# Reshaping a Minibinder Interface Against a Sphingomonas Adhesin-Like Domain

The target is the surface-adhesin protein E-like domain-containing protein from an unclassified Sphingomonas.

Target sequence: MKVMIGAAALFAAPVAMAQASDWRSIGEFGEGDKRSSVFLDVAAVKKPSATMREVTVASHFAVERQFSSGQRYSMIRITYRIDCSANTFQTVYSTAYLGEDSLFSSDTVTPMVAINPATIAGKTAPMACSGNYNAVPRITAATPNLEGRRIYGQ

Starting binder, a minibinder of 81 residues: MKETKKPVLIFIFIADKKNFDALIEFAKDENDKSKKDGDPDIRVEADYDEDLELFIVLVQIDDDSGSKYLVSALANFVVSA

Here is the predicted structure of the unmutated complex.
């Protein structure tokens, strides 16, 4: 018997803490003014099939790039489609950024080409294909833009 | 009425060198036509990022009077096969 209305308001309803992204640092690429810090969003990895992966990377430039027209951009975000059995990749979506502002996006799909191990796709593919991201640390800032700005003092 | 003209800026991402070269040649040909007709200049700048394996191309058209048709034509160079 019993009861009561008690006291307690309920609320701490379980939080559906959706982490919308999980950006990991996959290292620095290039040299000098062409350096970039590259991040991989592990939460955005998709598996269209047993042998295919879609992954999103963000390349944040050490030196903001600028065309002679005055248009600037600081980061490129790219979605790769990777064929793990053929060891090939293609770009399926690209966005140029200035800070957090997307400037232009393209959904043009490039041809599948062999993966070069020394490139961003080459560092990305083994992790995406194995599903093992233990070697890559989570970024400390909230976004790739903020992390890249922290790394390069911007 | 005086018009304020702003350039049209189009980013294009191209992975394939052959398609990139074709885009550059197309843009040069279109700019030559524009100069003959007294139309706005079409300028192209690009950089290749070897880590992304990607040409990052900016096309600038100095006003938007012909941009609808040029944007459609430029799309042909970015379509995979």
């Amino acid at each position: 018997m019993k009861v009561m209305i008690g006291a307690a308001a309920l609320f701490a309803a379980p939080v559906a803490m959706a982490q919308a992204s999980d950006w990991r640092s996959i290292g620095e690429f290039g040299e000098g003014d062409k350096r970039s810090s590259v991040f991989l969003d592990v939460a955005a990895v998709k598996k269209p099939s047993a042998t295919m992966r879609e992954v999103t990377v963000a390349s944040h430039f050490a030196v903001e790039r600028q065309f002679s027209s005055g248009q600037r951009y600081s980061m490129i975000r790219i979605t790769y489609r990777i064929d793990c059995s053929a060891n090939t990749f293609q770009t399926v979506y690209s966005t140029a950024y200035l800070g957090e502002d997307s400037l232009f996006s393209s959904d043009t799909v490039t041809p599948m080409v062999a993966i070069n191990p020394a490139t961003i796709a080459g560092k990305t593919a083994p992790m995406a294909c194995s599903g093992n991201y233990n070697a890559v640390p989570r970024i400390t800032a909230a976004t790739p833009n903020l992390e890249g700005r922290r790394i390069y003092g911007q | 009425m005086k018009e304020t003209k702003k350039p049209v800026l189009i980013f294009i991402f191209i992975a394939d060198k052959k398609n990139f070269d074709a885009l550059i040649e197309f843009a040069k040909d279109e700019n030559d036509k524009s100069k003959k007709d007294g139309d706005p200049d079409i300028r192209v700048e690009a950089d290749y990022d070897e880590d992304l394996e990607l040409f990052i191309v900016l096309v600038q058209i100095d006003d938007d009077s012909g941009s609808k048709y040029l944007v459609s034509a430029l799309a042909n160079f970015v379509v995979s096969a």

The structures are computer models, and each effect on binding is likewise a computed judgement, drawn from how a structure prediction model rated the interface; nothing here was measured.

## 1. E45A/E53K

In our computational screen, E45A/E53K is predicted to weaken binding severely, so the parent sequence stays as it was. In the parent sequence, E45 on strand 2 lies against target F67 and S68 and hydrogen-bonds to S68 and to the backbone of S68 and S69. E53 on strand 3 touches target F89 and T119, with a hydrogen bond to T119. The variant cannot be placed on the target with confidence. Alanine cannot make E45's side-chain hydrogen bonds, and lysine reverses the charge at 53; either may contribute.

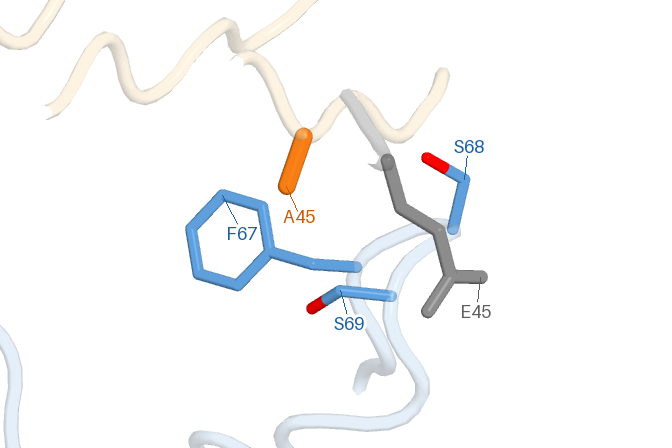
E45A beside target residues F67, S68 and S69, with the old side chain in gray, the new one in orange and the target in blue. Each close-up shows one of several predicted models, with close polar atoms joined by dashes; the discussion ignores those that don't recur across predictions.

## 2. F11L/D51G

Owing to F11L/D51G, the complex is predicted to weaken, and neither replacement is kept. F11, on strand 1, sits among target F67, Q71, Y73, A96 and F104; L11 only grazes A96 and S106. In the loop after strand 2, G51 keeps a backbone-to-backbone hydrogen bond with target I120 but loses D51's contact with F29 and its side-chain bond to the G30 backbone. Leucine is smaller than phenylalanine and not aromatic, which probably accounts for the thinner contact at 11, though the two replacements are not separated.

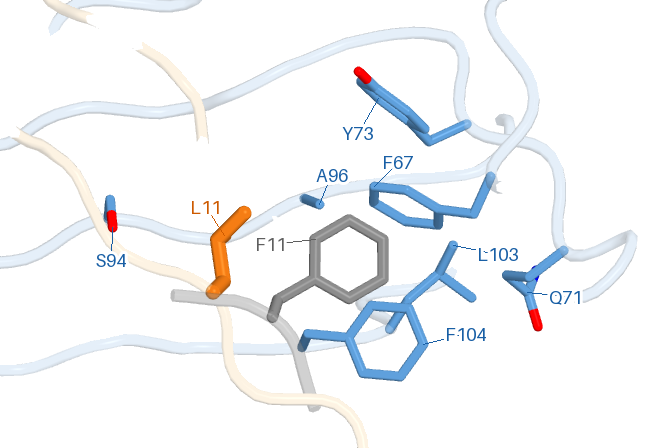
F11L near target residues F67, Q71, Y73, A96 and F104.

## 3. F11V/F13R

Upon F11V/F13R, the complex with the target is predicted to form far less readily. The parent sequence is unchanged. F13 neighbors F11 on strand 1 and rests on target I76, S94 and S106. With both aromatics gone, the model finds no dependable placement for the binder. A charged arginine is a poor match for a partly hydrophobic surface that includes I76, and valine offers much less bulk than phenylalanine. Both are plausible causes, and this pair cannot rank them.

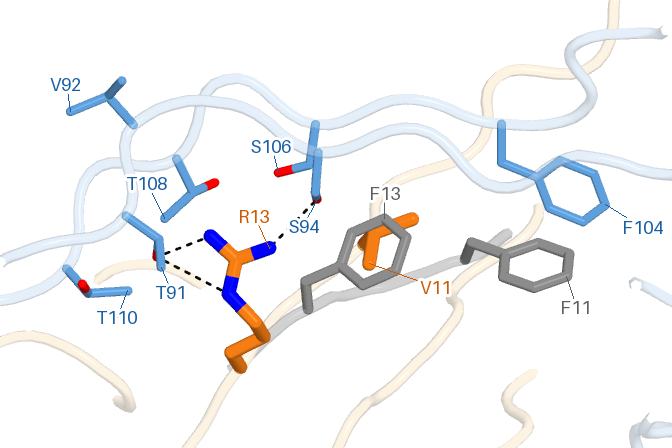
F11V and F13R near target residues S94, F104, S106 and T108.

## 4. K68E/V79K

The outcome of K68E/V79K for engagement of the target is predicted to be essentially no change, and the parent sequence stands. Both positions are on helix 2. Residue 68 has no steady target contact as either lysine or glutamate. V79 merely brushes target T108 and V109, and K79 does not reach even that far. Changing charge here appears to matter little, presumably because neither side chain takes a real part in the interface.

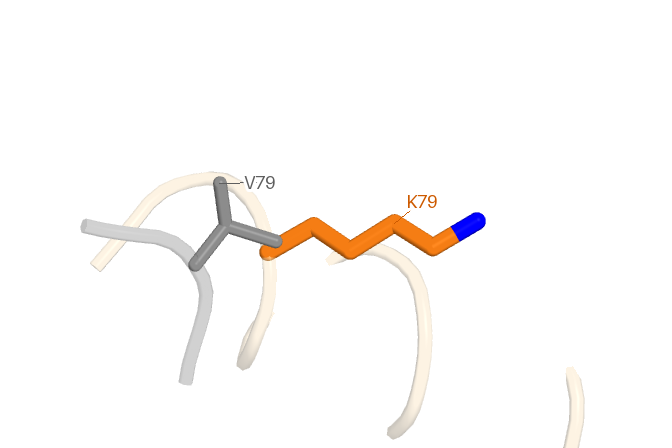
V79K on helix 2, with the old binder laid onto the new pose and no target residue close enough to be drawn.

## 5. D51M/V78T

In our computational screen, D51M/V78T is predicted to leave binding about the same, so neither replacement is carried forward. M51 still touches target F29 and I120 and keeps the backbone bond with I120, but it gives up the side-chain bond to the G30 backbone. On helix 2, V78 only skims target T108, whereas T78 rests on it and hydrogen-bonds to it through both side chain and backbone. One bond lost and others gained may roughly cancel, though the contacts cannot prove it.

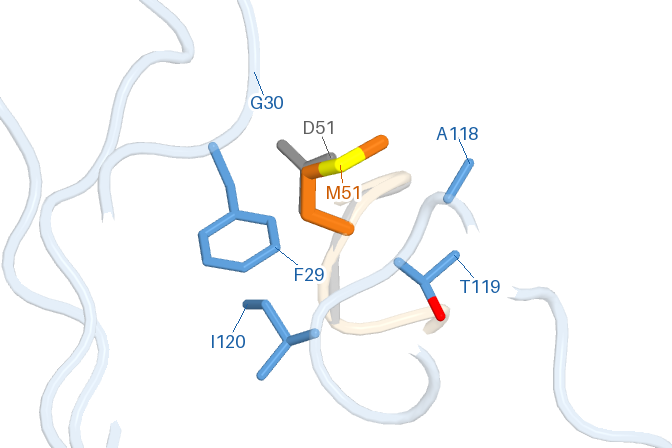
D51M near target residues F29, G30, T119 and I120.

## 6. F13V/Q60N

Owing to F13V/Q60N, the complex is predicted to strengthen, and both replacements enter the parent sequence. V13 keeps only target S94 of the three residues F13 touched. On strand 3, N60 grazes target S69 just as Q60 did. The larger change is next door: F11 leaves F67, Q71 and Y73, stays on A96 and F104, and gains S94 and S105, while L58 gains F104. The smaller valine may give F11 room to settle differently, but Q60N has not been tested apart from it.

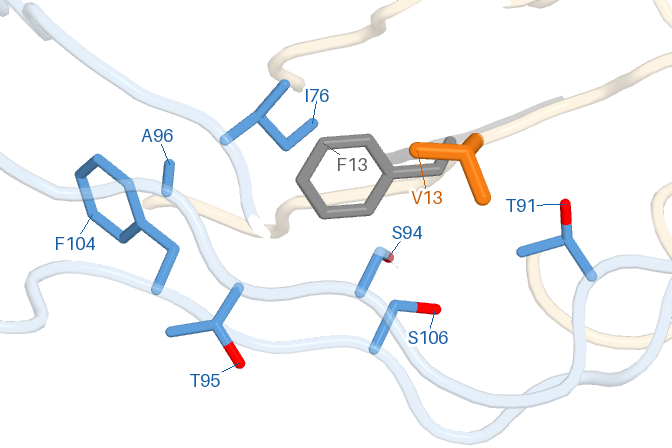
F13V near target residues I76, S94, A96, F104 and S106.

## 7. D47E/L52M

Upon D47E/L52M, the complex with the target is predicted to form about as readily as before. The parent sequence, now carrying V13 and N60, is retained. E47 on strand 2 preserves D47's salt bridge with target K34, as expected when one acid replaces another. In the loop, L52 rests on target I120, while M52 turns to F61, I76 and I78. Methionine is also hydrophobic, which may be why the exchange of neighbors costs little.

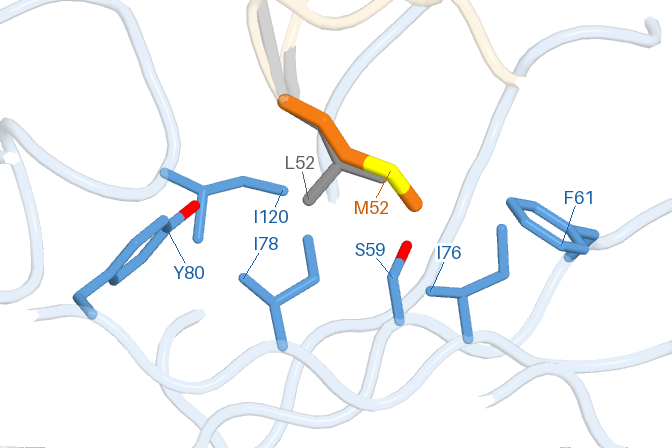
L52M near target residues F61, I76, I78 and I120.

## 8. A15L/Y48Q

The outcome of A15L/Y48Q for engagement of the target is predicted to be a heavy loss, and the parent sequence is kept. L15, in the loop after strand 1, still lies against target T110, as A15 did. Q48 on strand 2 grazes K34, as Y48 did, and now R65 too. D47 even gains a hydrogen bond to target Y73, though L9 and L58 both lose Q71. These modest shifts do not explain so large a drop. Leucine's extra bulk at 15 is one possible cause.

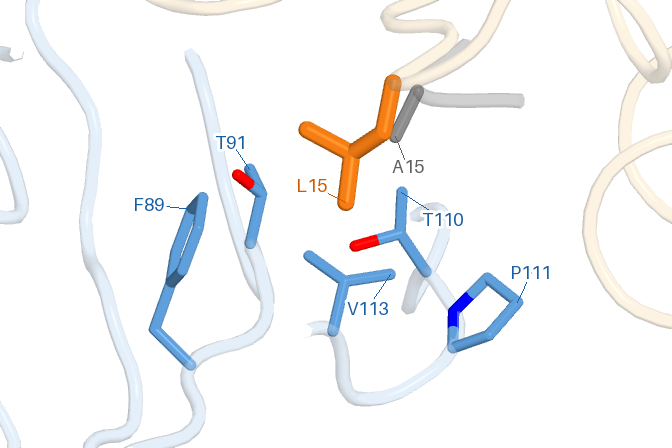
A15L near target residues F89, T110, P111 and V113.

## 9. E53R/A75F

In our computational screen, E53R/A75F is predicted to weaken binding drastically, leaving the parent sequence in place. E53 contacts target F89 and T119 and hydrogen-bonds to T119; A75, on helix 2, only brushes T108. The variant has no trustworthy placement, so its new contacts cannot be read. Arginine reverses the charge at 53, as lysine did in an earlier losing pair, and phenylalanine adds much bulk at 75. Either could be responsible.

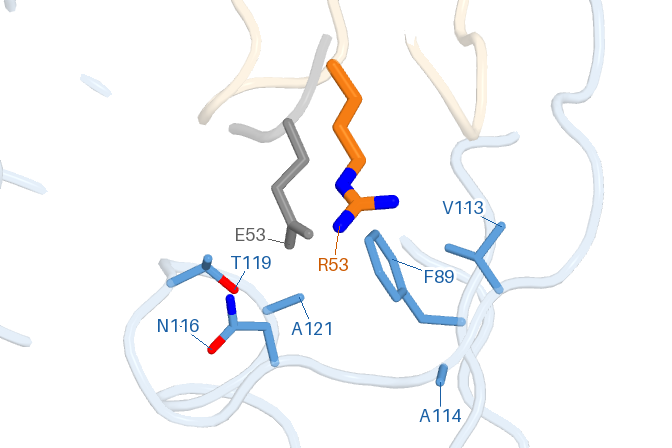
E53R near target residues F89, N116 and T119, with the variant laid onto the earlier design's pose.

## 10. A15V/L52T

Owing to A15V/L52T, the complex is predicted to weaken greatly, and the parent sequence does not change. The binder shifts on the target. V15 loses steady contact with T110, and T52 meets I78 instead of I120. I12 and I14 pick up new neighbors, but L9 loses target Q71 and F104, and F11 loses S94. Threonine is smaller and more polar than leucine, so it may anchor the loop less well, though the change at 15 could equally be involved.

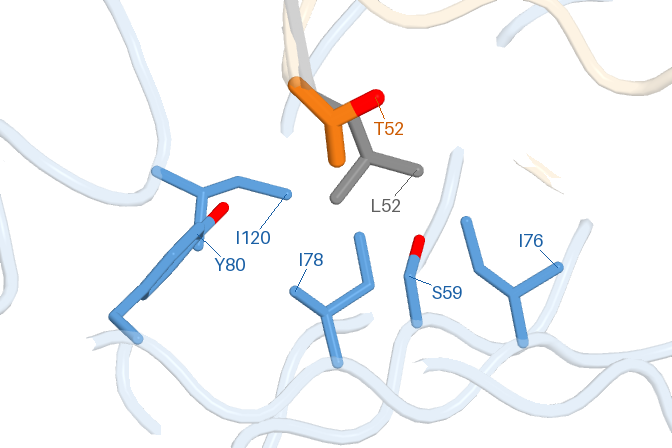
L52T near target residues I76, I78, Y80 and I120.

## 11. I12F/E53D

Upon I12F/E53D, the complex with the target is predicted to form more readily, and both replacements join the parent sequence. On strand 1, I12 barely meets target S106, while F12 rests firmly on T108. D53 does less than E53: it only grazes T119, without the hydrogen bond or the F89 contact. Nearby, V13 gains T91, and L54 gains I78 and T91, while D47 loses its salt bridge with K34. The larger aromatic at 12 may help by covering more surface, but the pair leaves the credit shared.

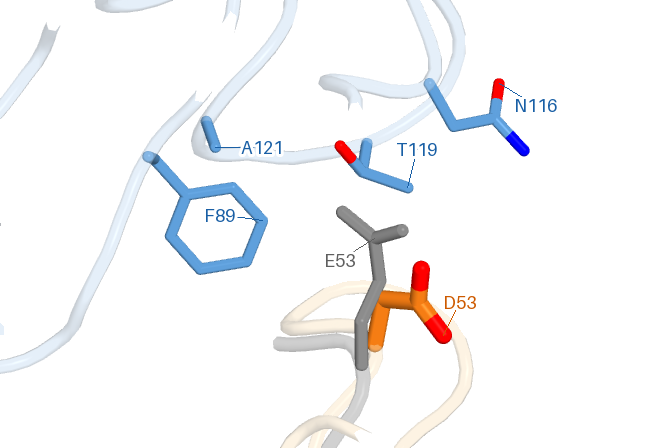
E53D near target residues F89, N116 and T119.

## 12. E45S/D51G

The outcome of E45S/D51G for engagement of the target is predicted to be close to no change, and the parent sequence is retained. E45 here touches F67, S68 and S69 and hydrogen-bonds to both serines. S45 keeps F67 and S68, along with its hydrogen bonds to S68, but gives up S69. G51 again loses F29 and the G30 bond while holding the backbone bond with I120. Serine is small but polar, which may be why it can stand in for glutamate where alanine's pair failed to hold.

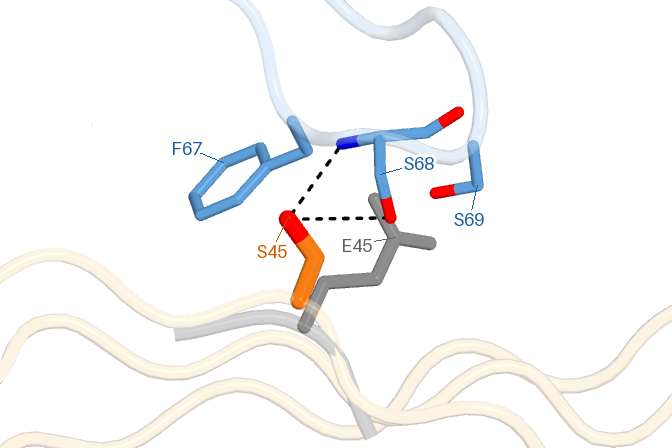
E45S near target residues F67, S68 and S69.

## 13. L54N/L58P

In our computational screen, L54N/L58P is predicted to weaken binding very strongly, so the parent sequence remains. Both leucines are on strand 3: L54 covers target I78 and T91, and L58 covers F67, Q71 and F104. The variant has no reliable placement. Asparagine puts a polar group where a hydrophobic one met I78, and proline lacks the backbone hydrogen that strands use for pairing. Both are reasonable suspects, and they are not tested apart.

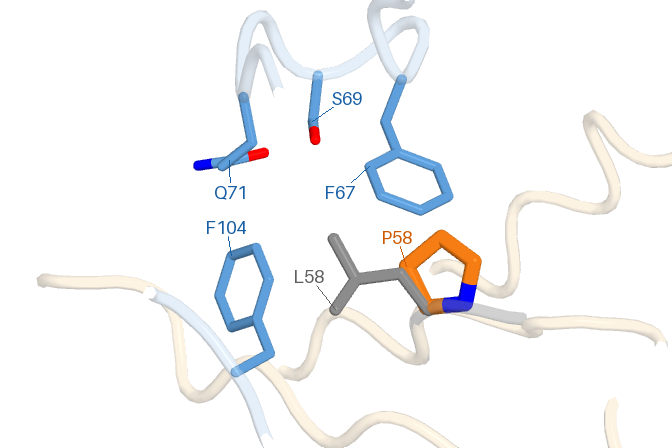
L58P near target residues F67, Q71 and F104, with the variant laid onto the earlier design's pose.

## 14. V13Y/G66L

Owing to V13Y/G66L, the complex is predicted to weaken markedly, and the parent sequence is kept. Y13 holds on to target S94 but trades T91 for I76. Residue 66, in a loop, has no steady target contact before or after. Around them, L54 loses I78 and I56 loses I76, while L52 gains I78. Tyrosine is far bulkier than valine and may crowd its neighbors, though a hidden effect of G66L within the binder cannot be excluded.

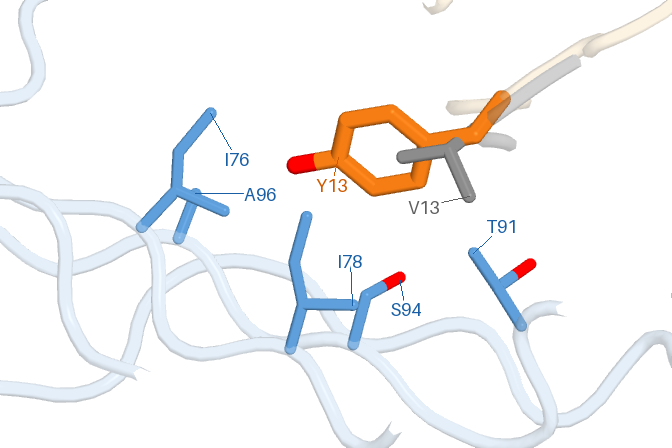
V13Y near target residues I76, I78, T91 and S94.

## 15. D16P/N60D

Upon D16P/N60D, the complex with the target is predicted to form far less readily, and the parent sequence stands. Neither new side chain has a steady target contact; D16 had none either, and N60 only grazed S69. Yet the whole binder shifts, and F11 loses target S94, A96 and F104. Proline restricts the backbone, so D16P may disturb the loop after strand 1, but the contacts alone do not settle the cause.

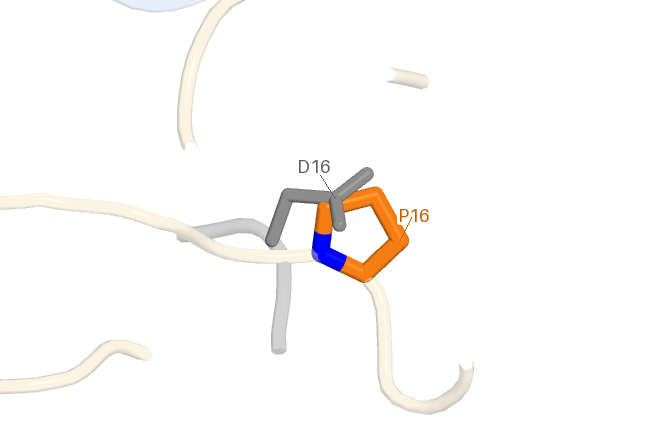
D16P in the loop after strand 1, with no target residue close enough to be drawn.

## 16. D51G/L52M

The outcome of D51G/L52M for engagement of the target is predicted to be a loss, and the parent sequence is unchanged. G51 gives up F29 and the bond to the G30 backbone, keeping only the backbone bond with I120. M52 leaves I120 for F61, I76 and I78. D47 regains its salt bridge with K34, but L54 loses I78. Each replacement was roughly neutral with a different partner; together they may remove too much side-chain contact around F29 and I120.

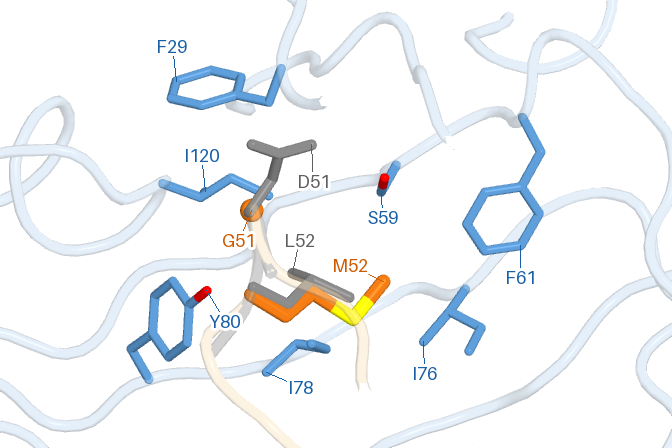
D51G and L52M near target residues F29, F61, I76, I78 and I120.

## 17. E45Y/L52N

In our computational screen, E45Y/L52N is predicted to weaken binding severely, and neither replacement is kept. Y45 still covers F67, S68 and S69 but makes none of E45's hydrogen bonds. N52 stays on I120 and adds a hydrogen bond to Y80. The salt bridge with target R65 passes from D49 to D47, while V13 loses T91 and L54 loses I78. The missing polar bonds at 45 are a likely part of the cost, though polar N52 may share the blame.

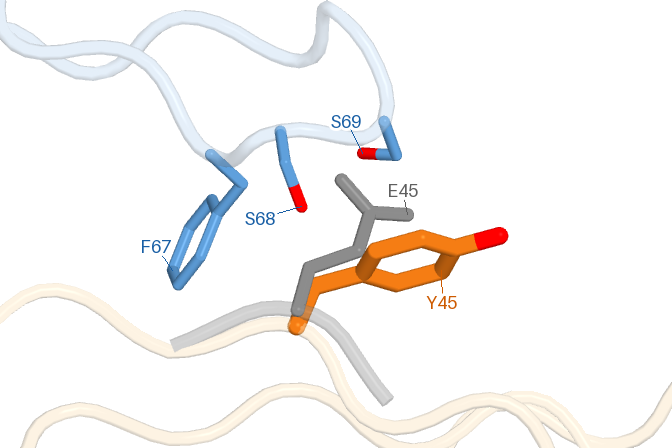
E45Y near target residues F67, S68 and S69.

## 18. D49Y/L52H

Owing to D49Y/L52H, the complex is predicted to weaken, so the parent sequence carries on. D49, on strand 2, forms a salt bridge with target R65. Y49 cannot, and instead covers F61, Y73 and I76 and hydrogen-bonds to Y73. H52 bonds to S59 and Y80 while touching I78 and I120. D47 takes up R65, and V13 loses T91. The variant gains contacts overall, so the contacts do not explain the decline; losing the acid at 49 is one possible factor.

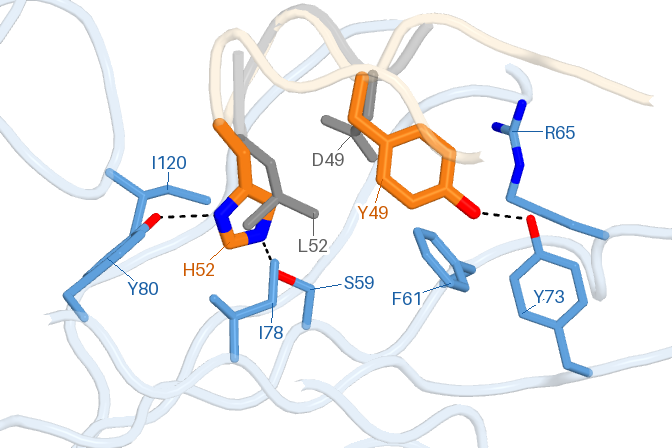
D49Y and L52H near target residues S59, F61, R65, Y73 and Y80.

## 19. F11V/D51G

Upon F11V/D51G, the complex with the target is predicted to form far less readily, and the parent sequence is kept. F11 covers S94, A96, F104 and S105; V11 retains only F104 and S105. G51 makes its usual sacrifice of F29 and the G30 bond. Since D51G was nearly neutral beside E45S, the smaller, non-aromatic side chain at 11 is the stronger suspect, without being proven.

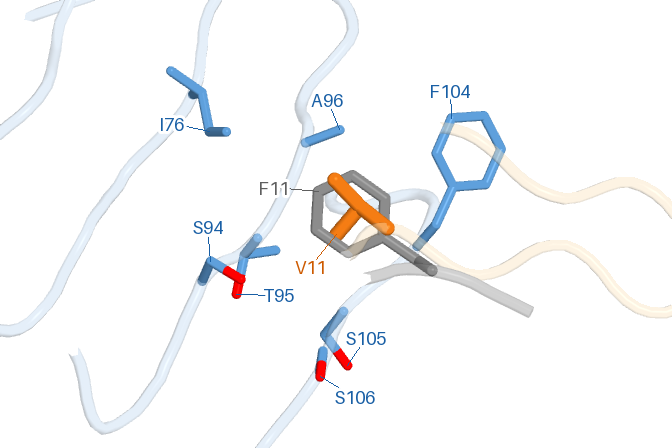
F11V near target residues S94, A96, F104 and S105.

## The final sequence

The best design carries I12F, F13V, E53D and Q60N, and is predicted to bind far better than the starting binder.

Final binder: MKETKKPVLIFFVIADKKNFDALIEFAKDENDKSKKDGDPDIRVEADYDEDLDLFIVLVNIDDDSGSKYLVSALANFVVSA

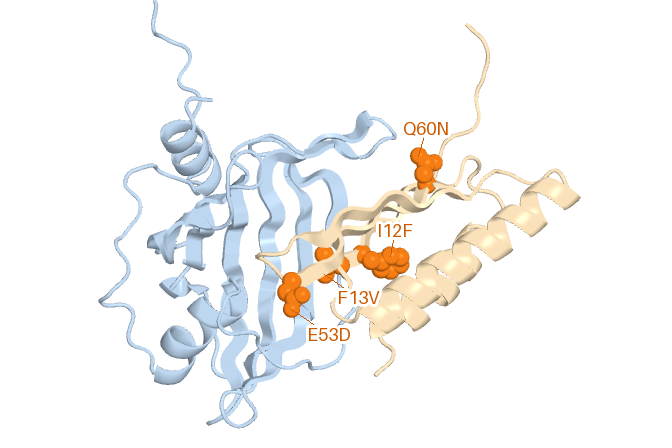
The whole final complex, with the target in pale blue, the binder in pale orange and the side chains that differ from the start as orange spheres.

## What this target wants from a binder

The predictions favor a hydrophobic strand 1 with the right size at each position. Position 11 wants phenylalanine against target S94, A96, F104 and S105: leucine and valine appear only in losing pairs. Position 13 favors a small hydrophobic residue such as valine, while arginine and tyrosine both accompany large losses. Phenylalanine at 12 reaches T108 and arrives with a gain shared with E53D.

On strand 2, position 45 wants a side chain that hydrogen-bonds to S68: glutamate or serine serves, whereas alanine and tyrosine fall in poor variants. An acid at 49 suits R65. The bridge from position 47 to K34 comes and goes without tracking the outcome.

Leucines at 54 and 58 supply hydrophobic cover on strand 3, and their joint replacement by asparagine and proline is heavily penalized. Position 53 is best left acidic, since lysine and arginine both appear in severe losses. Position 52 favors leucine; methionine is tolerated in one pair but not another, and the polar replacements all sit in losing pairs. Position 51 is more forgiving, perhaps because its backbone bond to I120 survives every replacement tried.

The predictions also advise against enlarging A15 or placing proline at 16, although partners blur both lessons. Positions 68 and 79 on helix 2 look free to vary. Above all, added contacts do not guarantee a better prediction: what seems to count is keeping F11 and its hydrophobic neighbors well seated while the acidic and polar residues face R65 and the serines.